The surface this binder covers is built from two kinds of structure: helices that offer alanines, a leucine and two asparagines, and a neighboring strand whose exposed backbone can pair with another chain. It belongs to a putative quinol monooxygenase from Microbacteriaceae, and the sequence used here may be only one domain of it. The binder is a nanobody, a single antibody domain that reads its target mainly through three loops, CDR1, CDR2 and CDR3. Every structure here is a prediction, and each binding outcome comes from computed scoring of those predicted interfaces, not from an experiment.

Target sequence: MNDDPVAAGQAPVDLIARIRAGRGHEESVAGLLAEYGQHVSRSPGTLRFEVYRDADDSSRFVVLERYADQAAFEHHLADPANAEFNGAIAGMVTGASELQFLRS
Starting nanobody: QVQLQESGGGLVQAGGSLRLSCKASGITFSKYLMTWYRQAPGKERELVALIYKNGGPQTVDSVKGRFTISRDNVQNTVYLEMNNLKPEDTAVYYCNALDSDTKESYWGQGTQVTVSS

The two are predicted to dock like this:
Amino acid sequence: MNDDPVAAGQAPVDLIARIRAGRGHEESVAGLLAEYGQHVSRSPGTLRFEVYRDADDSSRFVVLERYADQAAFEHHLADPANAEFNGAIAGMVTGASELQFLRS
Amino acid sequence: QVQLQESGGGLVQAGGSLRLSCKASGITFSKYLMTWYRQAPGKERELVALIYKNGGPQTVDSVKGRFTISRDNVQNTVYLEMNNLKPEDTAVYYCNALDSDTKESYWGQGTQVTVSS
Repeated sequence: MNDDPVAAGQAPVDLIARIRAGRGHEESVAGLLAEYGQHVSRSPGTLRFEVYRDADDSSRFVVLERYADQAAFEHHLADPANAEFNGAIAGMVTGASELQFLRS
Repeated sequence: QVQLQESGGGLVQAGGSLRLSCKASGITFSKYLMTWYRQAPGKERELVALIYKNGGPQTVDSVKGRFTISRDNVQNTVYLEMNNLKPEDTAVYYCNALDSDTKESYWGQGTQVTVSS
């Protein structure tokens, strides 16, 4: 590493991720996301990773996420499974996935 | 020697546009997750947008529709197109390169963006 990392906050990190499956990819995205969610939930720094489907639009997925702190969230980003999952769904989704960080 | 060099920052009026660039050297750029972070005075550094090695962009909700991240693996550069800038976008913007296989991470030195109202 060529520089010091960003100073990590100690407060939990809460966010909502929103993903839109393209037409015909709804069930593939659902399956990949469920499998990925099982993996993420096993990480010690992951306090919540709950996958939901929009009740009215089966192409829309919402993930409720909570990590112990900023370092745990960054560890999640660095997990090879994260890159693998995002690579697998890249051709199956429309637009950029949206991240909404929350404060209590 | 790994280097990430941000450029394209500056002073702009609200509603204006800027394009940030981050040029990488000393790494195999195409294998990296590229992320833009920003840090405003008195705040912790926050994620703005990221793009995976195979094109999966993600953005934070507060910049949706205004900011677009992209990458050029031939020129080893990641971009942040910023439109409809607001005073709350004022910050130092940093790029980060992360290799998920090795967990190696590199930071640029930052570029200042100042949005006047």

Residues are numbered sequentially along each chain, not by an antibody scheme. In the starting model, CDR2 lay at the center. Y52 hydrogen-bonded to the target's helical N82 and N86 and rested against A83 between them. P57 touched the target's A96, while the backbones of P57 and T59 paired with the strand at S97 and L99. Just beyond CDR2, K64 formed a salt bridge with the target's E98. From CDR3, L98 covered the target's L77 and A78, S100 and K103 also met A78, and Y106 reached M1 at the start of the target chain.

The first round combined four mutations: Y to H at position 52 in CDR2, and L to Y at 98, S to E at 100 and S to D at 105 in CDR3. Together they were predicted to impair binding, so the starting design remained the current lead. H52 still hydrogen-bonded to the target's N82 and N86 but lost its packing against N82. Y98 kept A78 and gave up L77, E100 made only marginal contact, and D105 made none. Poorer burial of the apolar helix surface may have contributed, but the four effects cannot be separated.

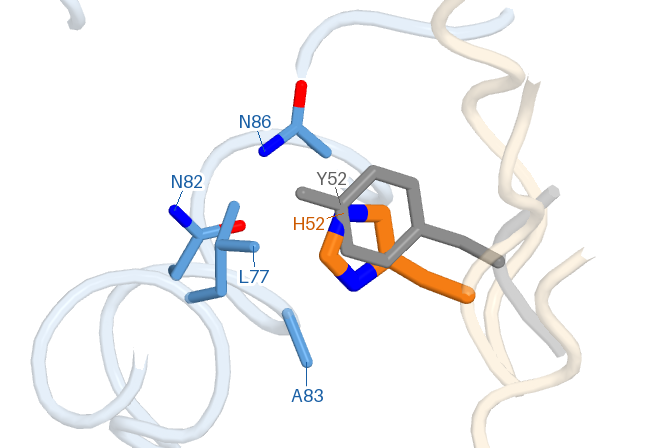
Y to H at position 52, with the old side chain in gray, the new one in orange and the target's L77, N82, A83 and N86 in blue. In every panel, a dashed line is a polar contact in that particular model; the text goes by what most predictions agree on, which may be fewer bonds.

The second round changed Y to Q at position 106, near the end of CDR3. Predicted affinity was essentially unchanged, and the lead stayed as it was. Y106 had packed against the target's M1; Q106 had no lasting contact, while the binder's L33 newly met L77. The tyrosine's contact at this edge was probably worth little.

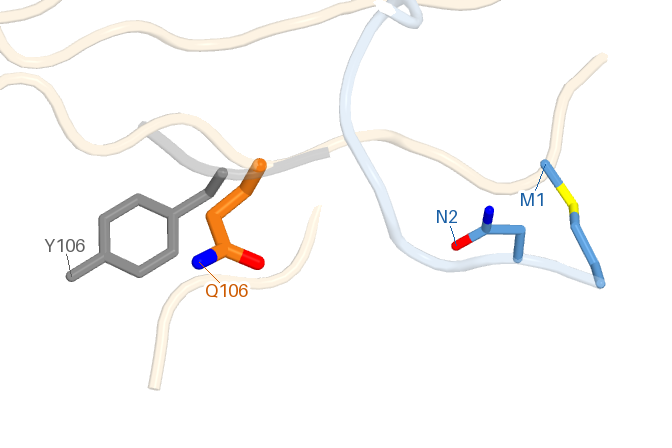
Y to Q at position 106, beside the target's M1 and N2.

Next came Q to A at position 58, at the end of CDR2. This too was computed to be neutral and was not carried forward. Q58 had hydrogen-bonded to the target's N86 and packed on S97 and L99. Alanine lost the hydrogen bond but kept both packing contacts, which suggests that the polar group added little here.

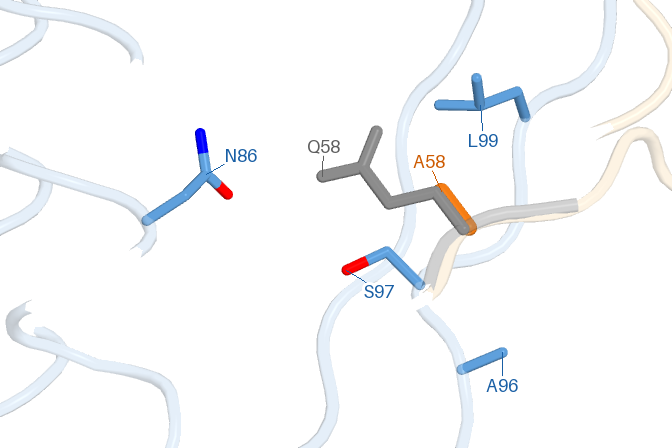
Q to A at position 58, with the target's N86, A96, S97 and L99.

The fourth round placed V at position 52 instead of Y. The variant was a poorer predicted binder, and the lead was retained. V52 only grazed N82, A83 and N86 and formed neither of the tyrosine's hydrogen bonds. A small apolar side chain probably leaves the two asparagines without polar partners.

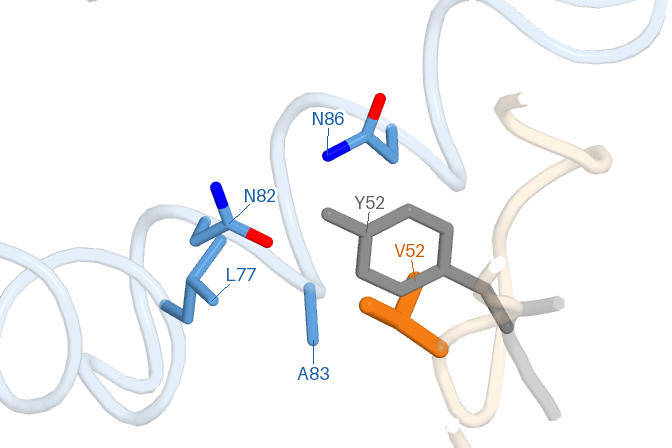
Y to V at position 52, facing the target's L77, N82, A83 and N86.

The same position then received Q in place of Y. This mutation was predicted to improve binding and became the current lead. Q52 hydrogen-bonded to the target's N82 and to the backbone of L77, while packing on N82 and A83. L33 and L50 of the binder also met L77, but they had done so with valine as well, so the likelier advantage is glutamine's polar, uncharged side chain.

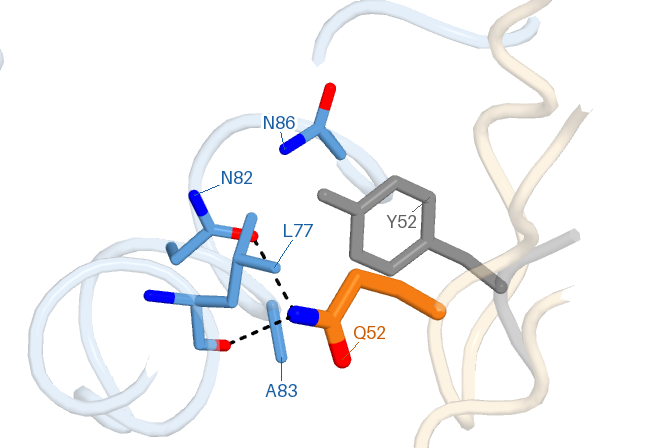
Y to Q at position 52, with the target's L77, N82, A83 and N86.

With Q52 in place, the sixth round changed N to G at position 54, in the middle of CDR2. Predicted binding was about level, and N54 stayed in the lead. The asparagine had hydrogen-bonded to the backbone of the target's A83 and packed on that residue; glycine came only lightly near G87. The lost contacts evidently counted for little in the prediction.

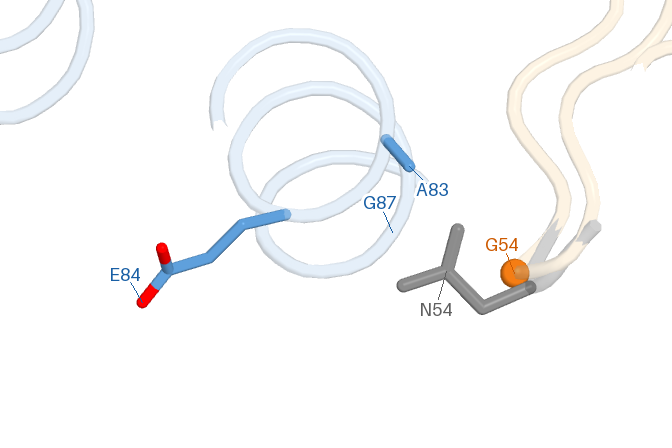
N to G at position 54, near the target's A83, E84 and G87.

Two residues along, G was replaced by P at position 56. The result was a better predicted binder, which became the current lead. G56 had made only slight contact with the target's N86 and A90, whereas P56 packed on N86, I89, A90 and V93. N54 lost its hydrogen bond to the A83 backbone, but the gain in apolar contact plausibly outweighed that.

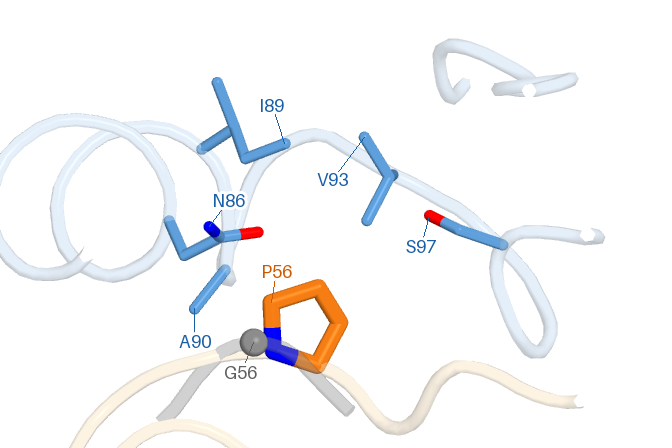
G to P at position 56, against the target's N86, I89, A90, V93 and S97.

The eighth round joined four mutations: L to R at 33 in CDR1, P to Y at 57 in CDR2, and S to N at 100 and K to R at 103 in CDR3. Predicted affinity was much lower, and none was carried forward. R33, N100 and R103 all formed new hydrogen bonds to the target, yet Y57 lost its backbone pairing with S97, and Q52 lost its hydrogen bonds to N82 and the L77 backbone. Those losses may matter, though the combination hides which mutation was responsible.

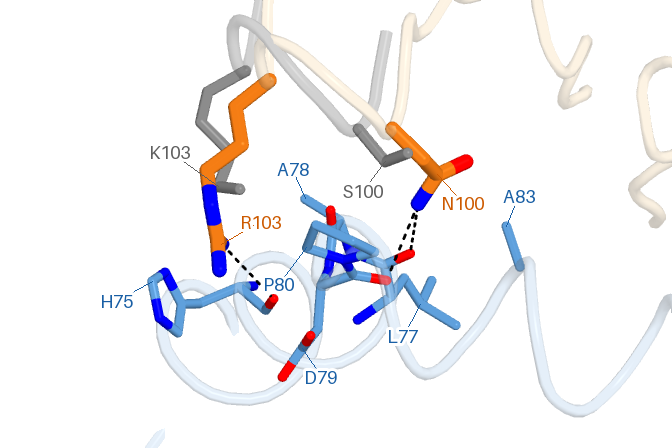
S to N at position 100 and K to R at position 103, with the target's H75, L77, A78, D79, P80 and A83.

In the ninth round, G became M at position 55, between N54 and P56. This was computed to be strongly unfavorable, and the lead kept its glycine. M55 did pack on the target's N86, but Q52 lost its hydrogen bond to the L77 backbone and its packing on A83 and N86. The larger side chain probably disturbed its neighbor's fit.

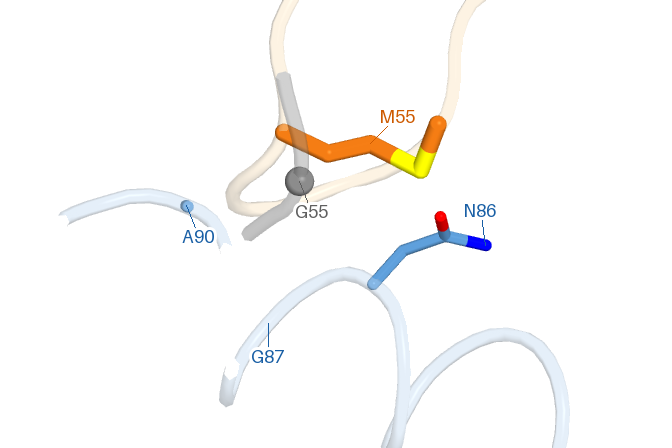
G to M at position 55, beside the target's N86, G87 and A90.

Another four-part round followed: Q to L at 52, P to I at 57 and Q to A at 58, all in CDR2, with S to G at 100 in CDR3. The set was predicted to impair binding, and the lead did not change. L52 packed on N86 but formed no hydrogen bonds, G100 made only faint contact, and P56 lost I89, A90 and V93. Losing polar contacts at 52 is a plausible factor, but not one this round isolates.

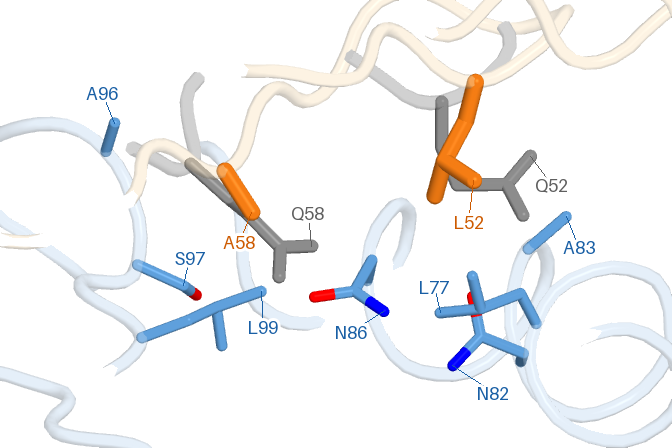
Q to L at position 52 and Q to A at position 58, with the target's L77, N82, A83, N86, A96, S97 and L99.

The eleventh round changed D to P at position 101 in CDR3. Predicted affinity barely moved, and D101 was retained. Neither residue held a steady contact with the target. Nearby, K103 exchanged its hydrogen bond to the A78 backbone for packing on H75, with no clear effect.

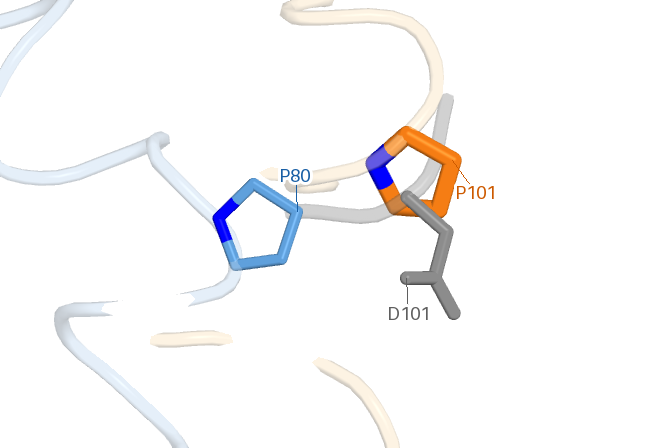
D to P at position 101, with the target's P80.

Four mutations then came together: K to P at 53 and N to G at 54 in CDR2, and S to N at 100 and E to A at 104 in CDR3. As a set they were predicted to improve binding, and all four passed into the current lead. The contacts hardly explain it: P53 and G54 stayed at the margin, N100 packed on A78 as S100 had, and position 104 touched nothing before or after. Credit belongs to the set, since only N to G at 54 had been tried alone, on an earlier lead, where it was neutral.

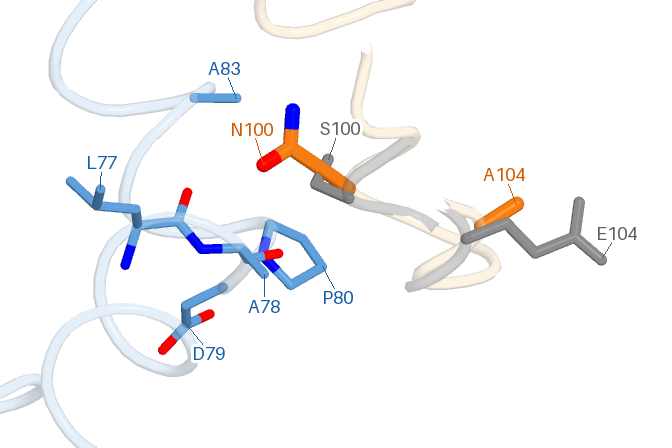
S to N at position 100 and E to A at position 104, with the target's L77, A78, D79, P80 and A83.

Position 54 was then changed from G to S. The prediction was again a near tie, and glycine stayed. S54 gained a backbone-to-backbone hydrogen bond with the target's G87, while P56 lost its packing on A90. These changes may have offset each other.

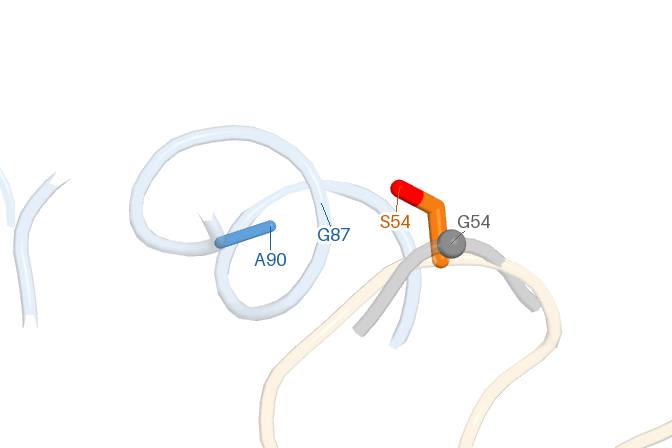
G to S at position 54, near the target's G87 and A90.

The fourteenth round tested P to I at position 57 by itself. It was a much poorer predicted binder, and P57 remained. I57 still packed on A96 and kept its backbone pairing with S97, so the local contacts do not explain the drop. The whole nanobody shifted on the target, however, and Q52 lost the L77 backbone while P56 lost I89 and A90.

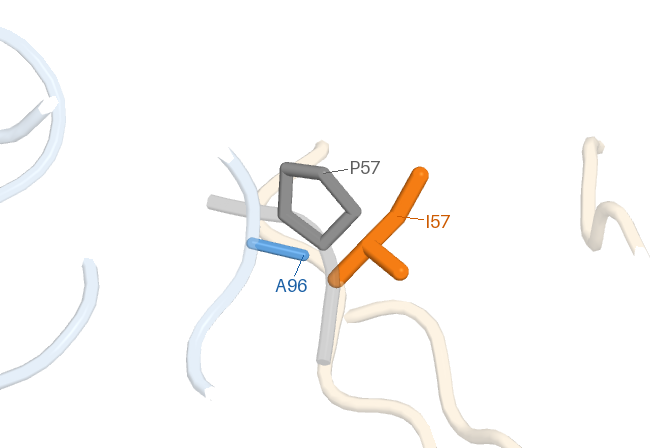
P to I at position 57, facing the target's A96.

The next round combined L to Y at 50 and P to A at 57 in CDR2 with L to W at 98 and K to R at 103 in CDR3. Binding was predicted to be severely impaired, and the lead stood. Y50 gained a hydrogen bond to N82, but A57 lost both A96 and S97, and W98 left A78 for A71, E74 and H75. The binder again shifted, and Q52 lost its hydrogen bond to N82. The blame cannot be divided among the four.

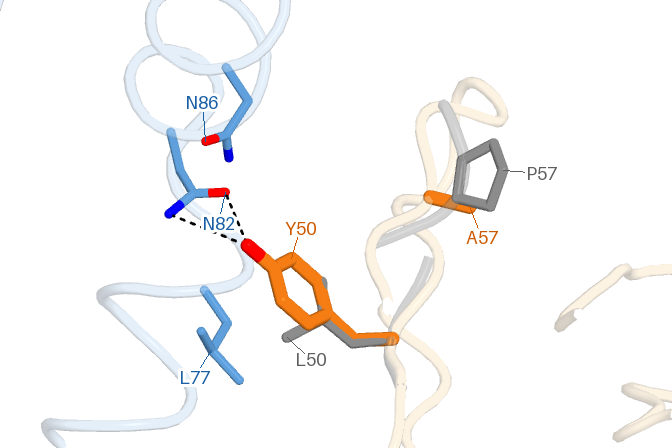
L to Y at position 50 and P to A at position 57, with the old binder laid onto the new pose beside the target's L77, N82 and N86.

At position 52, Q was next replaced by K. This was computed to be highly unfavorable, and Q52 was kept. The model gave no reliable placement for the variant, so its contacts cannot be read. Lysine's positive charge may suit this site poorly, where neutral glutamine had bonded to N82 and the L77 backbone.

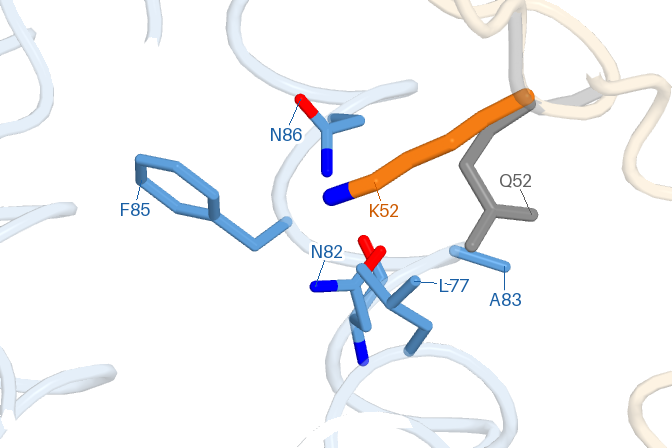
Q to K at position 52, with the variant laid onto the earlier design's pose near the target's L77, N82, A83, F85 and N86.

The seventeenth round changed L to Y at position 33 in CDR1. Predicted affinity fell sharply, and the leucine stayed. L33 had packed on the target's L77; with Y33, the complex again had no dependable predicted arrangement. Tyrosine's greater bulk may be hard to fit here, though that remains a guess.

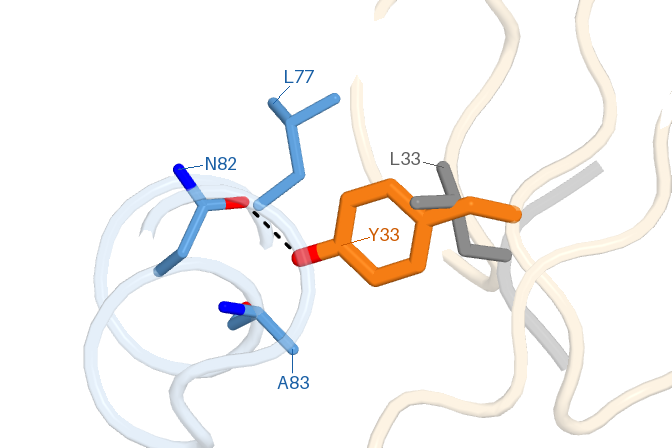
L to Y at position 33, with the target's L77, N82 and A83.

P then gave way to M at position 56. The variant was a far poorer predicted binder, and P56 was retained. M56 still met I89 and V93 and added I19 and S97, but it lost N86 and A90. Apolar character alone therefore seems insufficient at this position, and the contacts do not fully account for so large a fall.

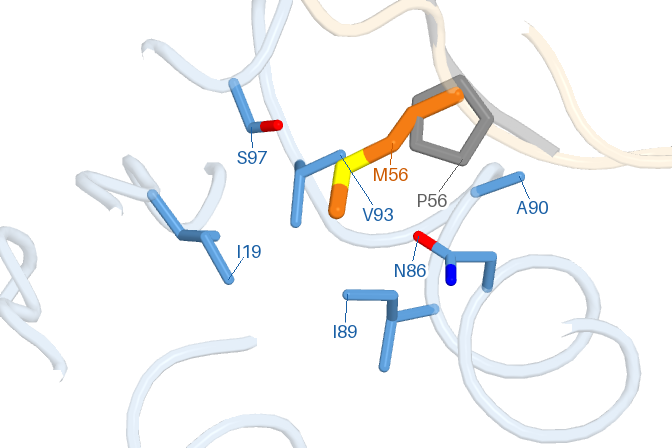
P to M at position 56, among the target's I19, N86, I89, A90, V93 and S97.

The nineteenth round changed Q to N at position 52. It was predicted to impair binding, and the lead was unchanged. N52 kept its hydrogen bond to N82 and its packing on A83 and N86, but lost the bond to the L77 backbone. Asparagine's shorter side chain probably cannot serve both partners.

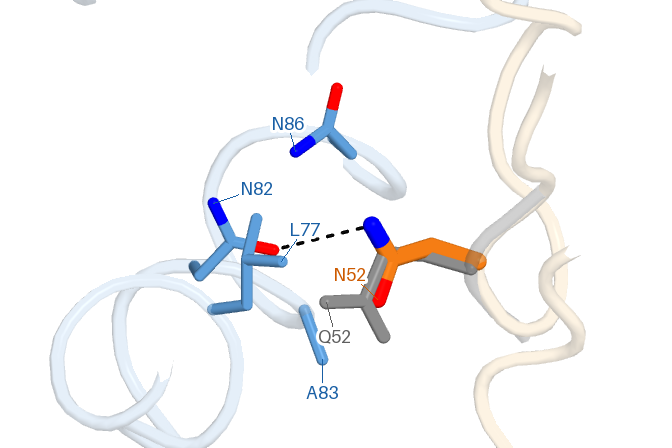
Q to N at position 52, with the target's L77, N82, A83 and N86.

The best design overall was therefore the lead established by the four-part round at positions 53, 54, 100 and 104. It carries Q52, P53, G54, P56, N100 and A104, and is a far better predicted binder than the starting nanobody.

Final design: QVQLQESGGGLVQAGGSLRLSCKASGITFSKYLMTWYRQAPGKERELVALIQPGGPPQTVDSVKGRFTISRDNVQNTVYLEMNNLKPEDTAVYYCNALDNDTKASYWGQGTQVTVSS

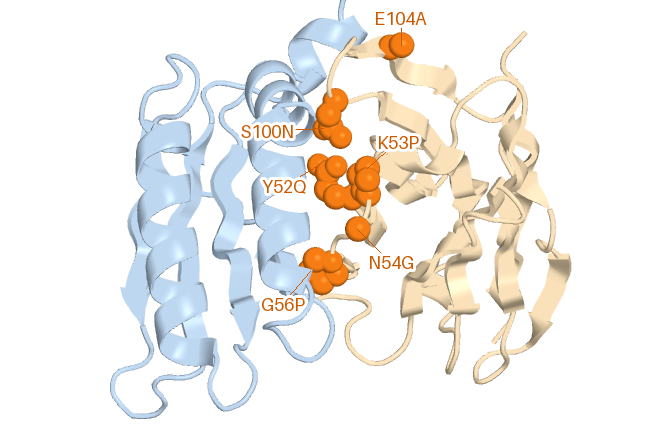
The whole final complex, with the target in pale blue, the binder in pale orange and the side chains that differ from the start as orange spheres.

What this target appears to want, as far as the predictions show, is a CDR2 that fits closely between helix and strand. Position 52 favors a neutral, polar side chain long enough to reach both N82 and the L77 backbone. Glutamine did this; valine, lysine and asparagine each fared worse when tested alone, as did sets containing histidine or leucine. Position 56 favors proline against N86, I89, A90 and V93, with both glycine and methionine predicted to be poorer.

Position 57 favors proline beside A96: isoleucine alone was much worse, and tyrosine and alanine appeared only in losing sets. G55 is best left small, given the methionine result. At position 33, leucine suits the target's L77 and tyrosine did not; arginine failed only in company. Leucines at 50 and 98 also cover L77 and A78, but their replacements were never tested alone.

Other positions look more forgiving. Asparagine, glycine and serine were nearly equivalent at 54, and single changes at 58, 101 and 106 made little difference. Asparagine at 100 appeared in both a winning and a losing set, so its own value is unknown. The backbone pairing of T59 with S97 and L99, and the salt bridge from K64 to E98, persisted in the final model but were never tested by mutation. The predictions favor keeping that framework, filling the apolar helix surface with well-fitted side chains, and avoiding bulk or charge where CDR2 meets the helix.